The target was the Immunity protein 35 domain-containing protein from Rhizobium.

Target sequence, possibly a single domain of the protein: MNTTKKLITLREAREIAISEAKGIIGEFLPKSGIGSILEDEYVENEDCWIFFRNRQTNIPVPNRTIVAHWAFAVSRSGEYLTVPDNYGDAKAIAVQLRRLSAYYKSHDFP

Starting nanobody (VHH), numbered sequentially along the chain: QVQLVESGGGLVQAGGSLRLSCAASGSIEDVIYSGWYRQAPGKQRELVAAIFSDGNIIYADSVKGRFTLSRDNAKNTVYLQMNSLKPEDTAVYYCNVFGFPEYWGQGTQVTVSS

Predicted starting complex, target first:
């Protein structure tokens, strides 16, 4: 049991998500562009943030289409999870955030 | 806490068959896809097959025509039927359920001898 986890800032959470996303989708960044691997837009609640892949990402090609379903969640204590990408769907995001909160409240992070 | 329990791995000669099973210990809500990855020594983990909630299935090119993924929703179980096995299929096979959140099994060894 770890009762003294330090809360992190948005900047720290974004850095974690960027690091994870680079390992997964970094090769699909637009060659001429430079934008961030993540959209500037994110969503959050009291327990976590969810970051989204830059929509300019050139996601492949049949045998890699599952990565197009990925978004990047980080808890307020810095625990990373890959979660379904509901970018642009406010109702689905609200449901997703509630489920993530329930998950974090009921688990030591895996 | 949901756990994924894999079974069915083992040693088999080239040309043989194995059937892997992955059972979830409880319900997982809003599953986007379930399936199998594998990792051979010295290689990165790679997707083998995945079945989406709508029933669409994708396969890695290297296994198309030889492997069949199926799902039994009543048992919360997915199956990977592996036919015409080759030495290059040797790997640890991992069950994966992608949803809220993602789950992984502990892995089951498949060894195909020439």

All structures and binding changes described here were predicted by computation, and none was observed in an experiment.

The first step, Pro101→Ile in the binder's CDR3, was computed to be strongly favorable. Proline had made no lasting contact with the target, whereas isoleucine rested against the target's helical residue Tyr103. Binder Phe52 also gained contact with target Thr65, and binder Glu102 settled against target Thr82, forming a backbone-to-backbone hydrogen bond. The new side chain probably buried nonpolar surface, and removing the proline ring may have freed the loop to align with the target's strand. This design became the current lead.

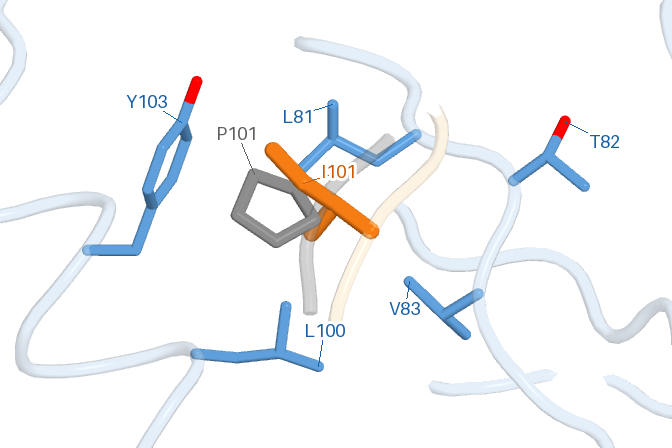
Pro101→Ile near target Leu81, Thr82, Val83, Leu100 and Tyr103, with the old side chain in gray, the new one in orange and target residues in blue. Here and below, any dashes link polar atoms that lie close in one sampled model; some don't hold up in repeat predictions, and the text doesn't count them.

The second step tried Tyr59→Glu in CDR2, and the computed effect was essentially neutral. Neither tyrosine nor glutamate touched the target consistently, so the added charge apparently had nothing to pair with or disturb. The current lead was kept.

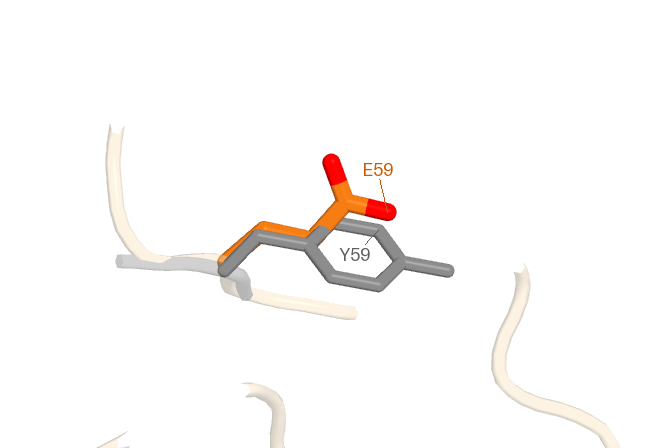
Tyr59→Glu, with no target residue close enough to be drawn.

Phe52→Ile/Ile101→Gln came next and was computed to be strongly unfavorable. In CDR2, the ring of Phe52 had covered target Thr65, Ile66 and His69, while the smaller isoleucine only grazed Thr65 and Ile66. Gln101 brushed target Leu81, Thr82, Pro84 and Tyr103 without the firm contact that Ile101 had made with Tyr103. Nonpolar packing thinned in both loops, so either mutation could have been responsible, and neither was kept.

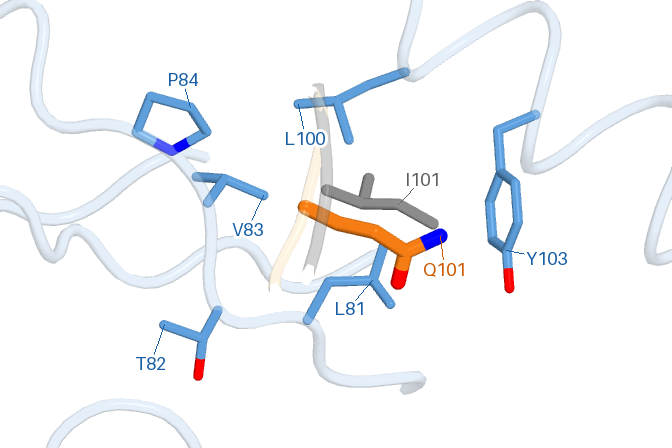
Ile101→Gln among target Leu81, Thr82, Pro84 and Tyr103.

For Phe100→Lys in CDR3, the computed change was also very unfavorable. The binder's phenylalanine had lain against target Arg99, Leu100 and Tyr103, all helical residues. With lysine, the complex could not be modelled reliably, so its contacts were unknown. A plausible reading was that a flexible, positively charged chain replaced the ring poorly, particularly beside an arginine.

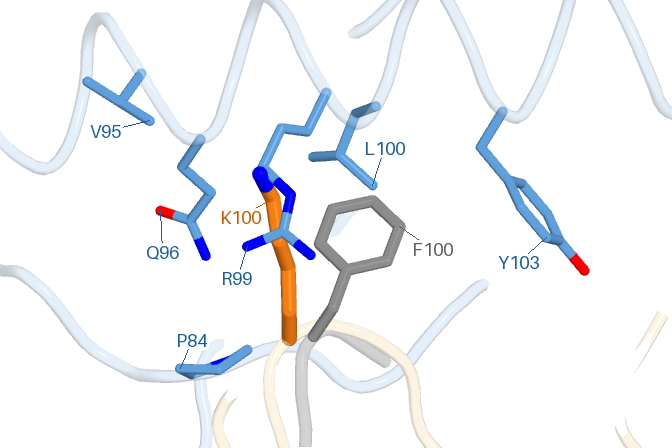
Phe100→Lys, with the variant laid onto the earlier design's pose, near target Arg99, Leu100 and Tyr103.

The fifth step, Ile32→Leu in CDR1, was computed to be unfavorable. Leucine met the same target residues as isoleucine, His69 and Pro84, and binder Tyr33 even gained contact with His69, so the contacts did not explain the result. The two side chains branch at different carbons, and isoleucine may simply have fitted this spot more closely.

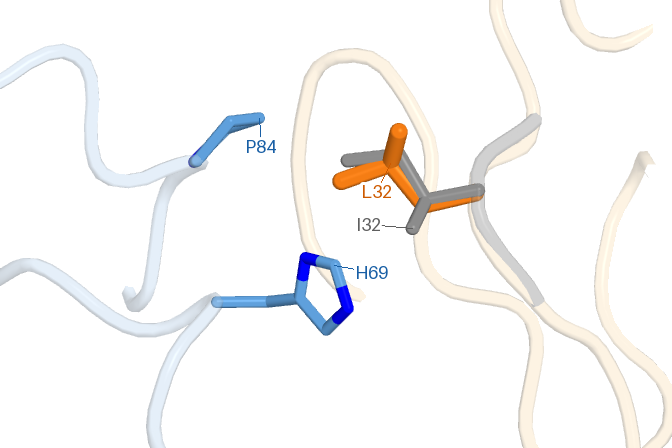
Ile32→Leu beside target His69 and Pro84.

Pairing a CDR2 mutation with one in CDR3, Ile58→Gln/Glu102→Thr gave an unfavorable computed result. Binder Ile58 had leaned on target Thr65 and Ile66, and glutamine held on to neither. Thr102 preserved the backbone-to-backbone hydrogen bond with target Thr82 and formed another bond to that residue's backbone, but lacked glutamate's packing there. Losing the nonpolar contact at position 58 was a likely cost, although this step could not separate the two mutations.

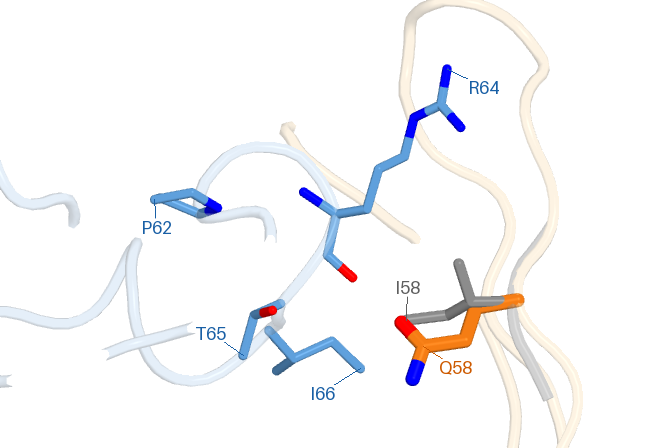
Ile58→Gln near target Pro62, Thr65 and Ile66.

In the seventh step, Asp30→Gly/Ile32→Leu was computed to be highly unfavorable. Binder Asp30 had formed a salt bridge with target Arg99, which glycine could not replace. Leu32 stayed against target Pro84 but this time lost His69. The penalty exceeded that of Ile32→Leu alone, suggesting that Asp30 mattered, through its charge or because glycine loosened CDR1.

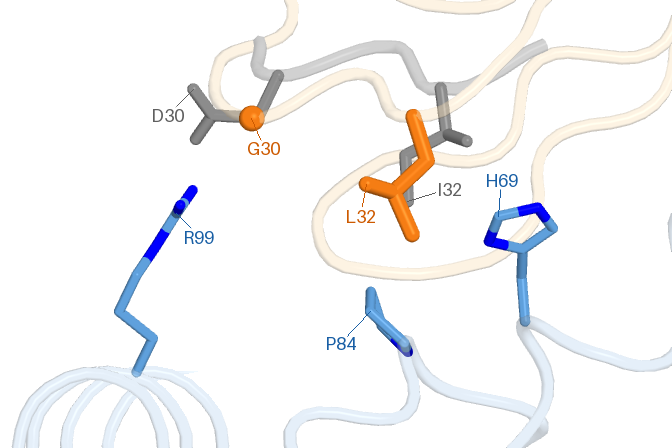
Asp30→Gly/Ile32→Leu with target His69, Pro84 and Arg99.

The computed effect of Phe98→Arg in CDR3 was large and unfavorable. Phenylalanine had sat among target His69, Trp70, Thr82, Val83 and Pro84, where a helix meets the strands. Arginine touched Ala68 and Pro84 and hydrogen-bonded to the backbone of His69, and the binder shifted on the target. Binder Ile32 lost His69 and Pro84, and binder Tyr33 lost Ile66. New contacts arose, from binder Gln44 to target Glu27, Ile101 to Val83 and Glu102 to Trp70, but evidently did not compensate. This largely nonpolar site seemed a poor place for a long, charged side chain.

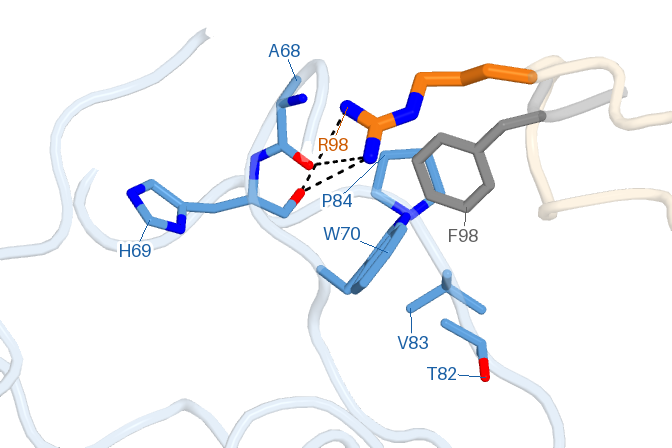
Phe98→Arg among target Ala68, His69, Trp70, Thr82, Val83 and Pro84.

The ninth step combined Ile32→Leu/Tyr33→Val in CDR1 and was computed to be unfavorable. Binder Tyr33 had both contacted target Ile66 and hydrogen-bonded to target Trp70, and the short valine did neither. Leu32 again kept Pro84 and lost His69. Because Ile32→Leu had been unfavorable on its own, the cost of removing the tyrosine remained unclear.

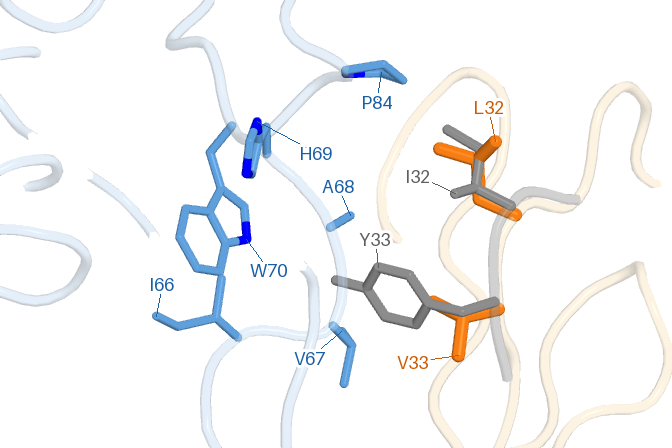
Ile32→Leu/Tyr33→Val near target Ile66, His69, Trp70 and Pro84.

With Tyr33→Ile/Phe98→Tyr, the computed outcome was strongly unfavorable. Ile33 still reached target Ile66 but could not hydrogen-bond to Trp70. Tyr98 retained all of phenylalanine's partners and added hydrogen bonds to the backbones of target His69 and Val83. Those bonds may not have repaid the cost of burying a hydroxyl in a tight site, or the loss at position 33 may have dominated.

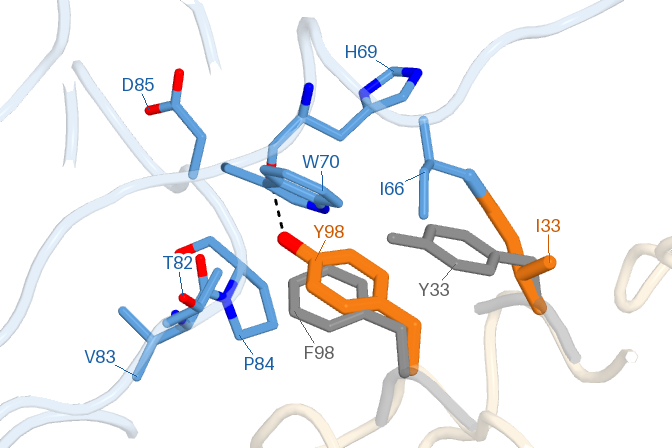
Tyr33→Ile/Phe98→Tyr with target Ile66, His69, Trp70, Val83 and Pro84.

Phe100→Ile, the eleventh step, was computed to be very unfavorable. Isoleucine kept contact with target Arg99 but no longer reached Leu100 or Tyr103. The disturbance spread to the other loops, as binder Ile32 lost target His69 and binder Phe52 lost Thr65 and Ile66. Hydrophobicity alone was apparently insufficient here, and the reach and flat shape of phenylalanine may have helped seat the whole binder.

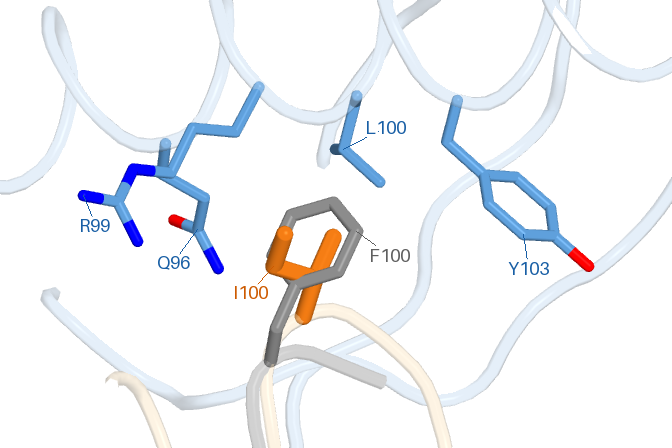
Phe100→Ile facing target Arg99, Leu100 and Tyr103.

The next step, Ile58→Leu, was computed to make little difference. Leucine lay against target Thr65 and Ile66 just as isoleucine had. Unlike position 32, this position seemed to accept either branching pattern as long as the nonpolar contact survived. The current lead retained Ile58.

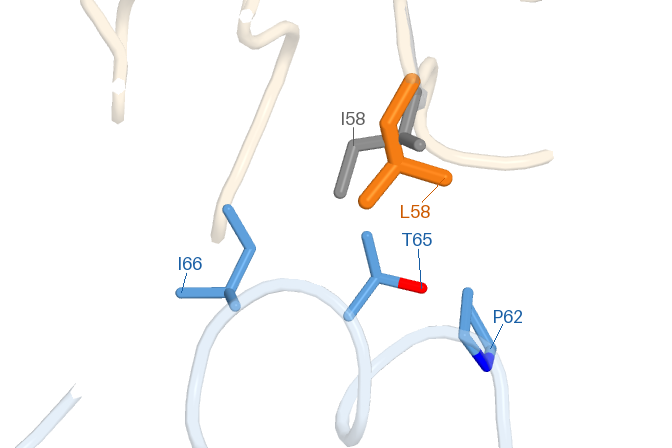
Ile58→Leu beside target Pro62, Thr65 and Ile66.

Tyr33→Val/Gly99→Asn produced a strongly unfavorable computed change. In the current lead, Tyr33 engaged target Ile66 and Trp70, and the binder's Gly99 lightly touched target Pro84. No dependable binding geometry emerged for the variant. An earlier design containing Val33 had still been placed on the target, which cast suspicion on Asn99. CDR3 may have needed glycine's small size or backbone freedom, but that mutation was never tried alone.

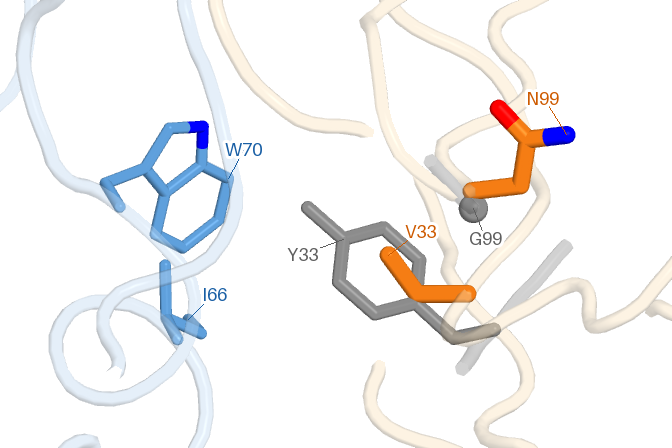
Tyr33→Val/Gly99→Asn with target Ile66 and Trp70.

The fourteenth step, Phe98→Leu/Glu102→Gln in CDR3, was computed to be favorable. Leucine kept target His69, Val83 and Pro84 while giving up Trp70 and Thr82, and the binder's framework residue Tyr37 came into contact with Trp70. Gln102 maintained both the backbone pairing and the packing with target Thr82 and added a further hydrogen bond to it, as suits an amide that can donate as well as accept. The gain could have come from either mutation or both, but an aromatic ring was evidently dispensable at position 98. Both were carried forward, with Ile101, in the new current lead.

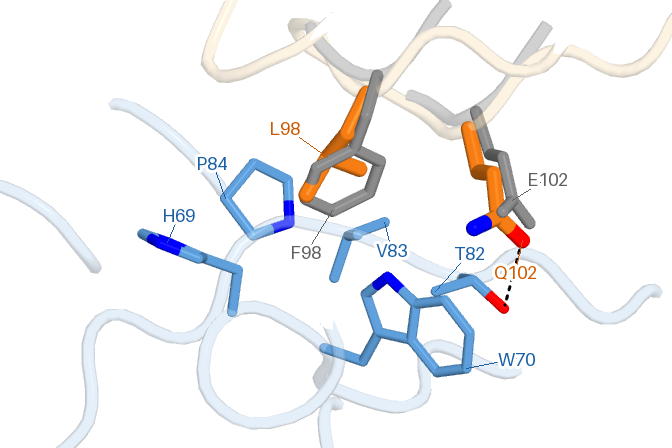
Phe98→Leu/Glu102→Gln among target His69, Trp70, Thr82, Val83 and Pro84.

Against that design, Tyr59→His/Phe100→Tyr was computed to be unfavorable. Binder Tyr59 now skimmed target Pro62, and histidine made no persistent contact. Tyr100 held target Arg99 but lost Leu100 and Tyr103, as isoleucine had. Binder Tyr37 also parted from target Trp70, and binder Ile58 from Thr65. The added hydroxyl may have displaced the ring from its site, though a contribution from His59 could not be excluded.

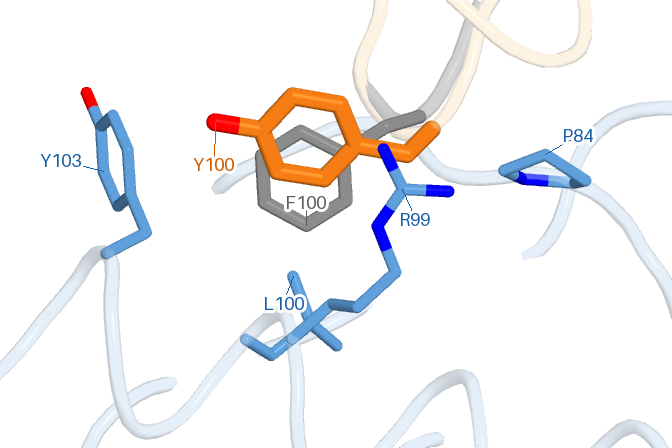
Phe100→Tyr near target Pro84, Arg99, Leu100 and Tyr103.

The computed result for Tyr59→Leu was unfavorable. Both side chains made only glancing contact with target Pro62, so the interface offered no clear explanation. Glutamate had been tolerated here in an earlier design, which argued against a strict need for tyrosine. The current lead was unchanged.

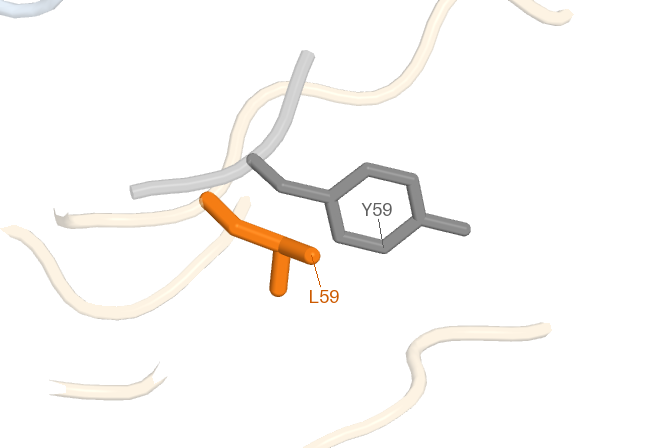
Tyr59→Leu, with no target residue near enough to be shown.

The best design overall therefore carried Phe98→Leu/Pro101→Ile/Glu102→Gln, all in CDR3. It was computed to be far more favorable than the starting nanobody, and its interface was predicted with confidence.

Final sequence: QVQLVESGGGLVQAGGSLRLSCAASGSIEDVIYSGWYRQAPGKQRELVAAIFSDGNIIYADSVKGRFTLSRDNAKNTVYLQMNSLKPEDTAVYYCNVLGFIQYWGQGTQVTVSS

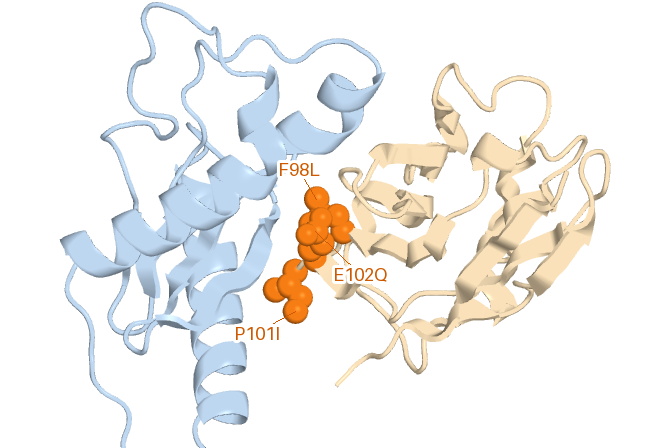
The whole final complex, with the target in pale blue, the binder in pale orange and the side chains that differ from the start as orange spheres.

Taken together, the predictions favored well-fitted nonpolar side chains on the target's helices and adjoining strands, supported by a few polar links. At target Arg99, Leu100 and Tyr103, they favored phenylalanine at binder position 100 and isoleucine at 101, which also reached target Leu81 in the final design. Around target His69, Val83 and Pro84, they favored isoleucine at 32 and a nonpolar residue at 98, with leucine working best when paired with Gln102. Target Thr65 and Ile66 were best covered by Phe52 and either isoleucine or leucine at 58, with binder Leu47 and Ala50 also resting on Ile66.

Among polar contacts, the favored arrangement had binder Gln102 hydrogen-bonded to target Thr82, backbone pairing included, and binder Tyr33 hydrogen-bonded to target Trp70, with Tyr37 alongside. Target Arg99 was met by acidic CDR1 residues, Asp30 and, in the final model, Glu29 as well.

The predictions argued against positive charges at binder positions 98 and 100, isoleucine at 100, leucine at 32 or 59, and a return to proline at 101. More tentatively, since the evidence came from paired mutations, they disfavored tyrosine at 98 or 100, glutamine at 58 or 101, smaller residues at 30, 33 or 52, and replacing Gly99. Extra hydrogen bonds did not reliably help, and the favored designs kept their nonpolar packing across all three CDRs.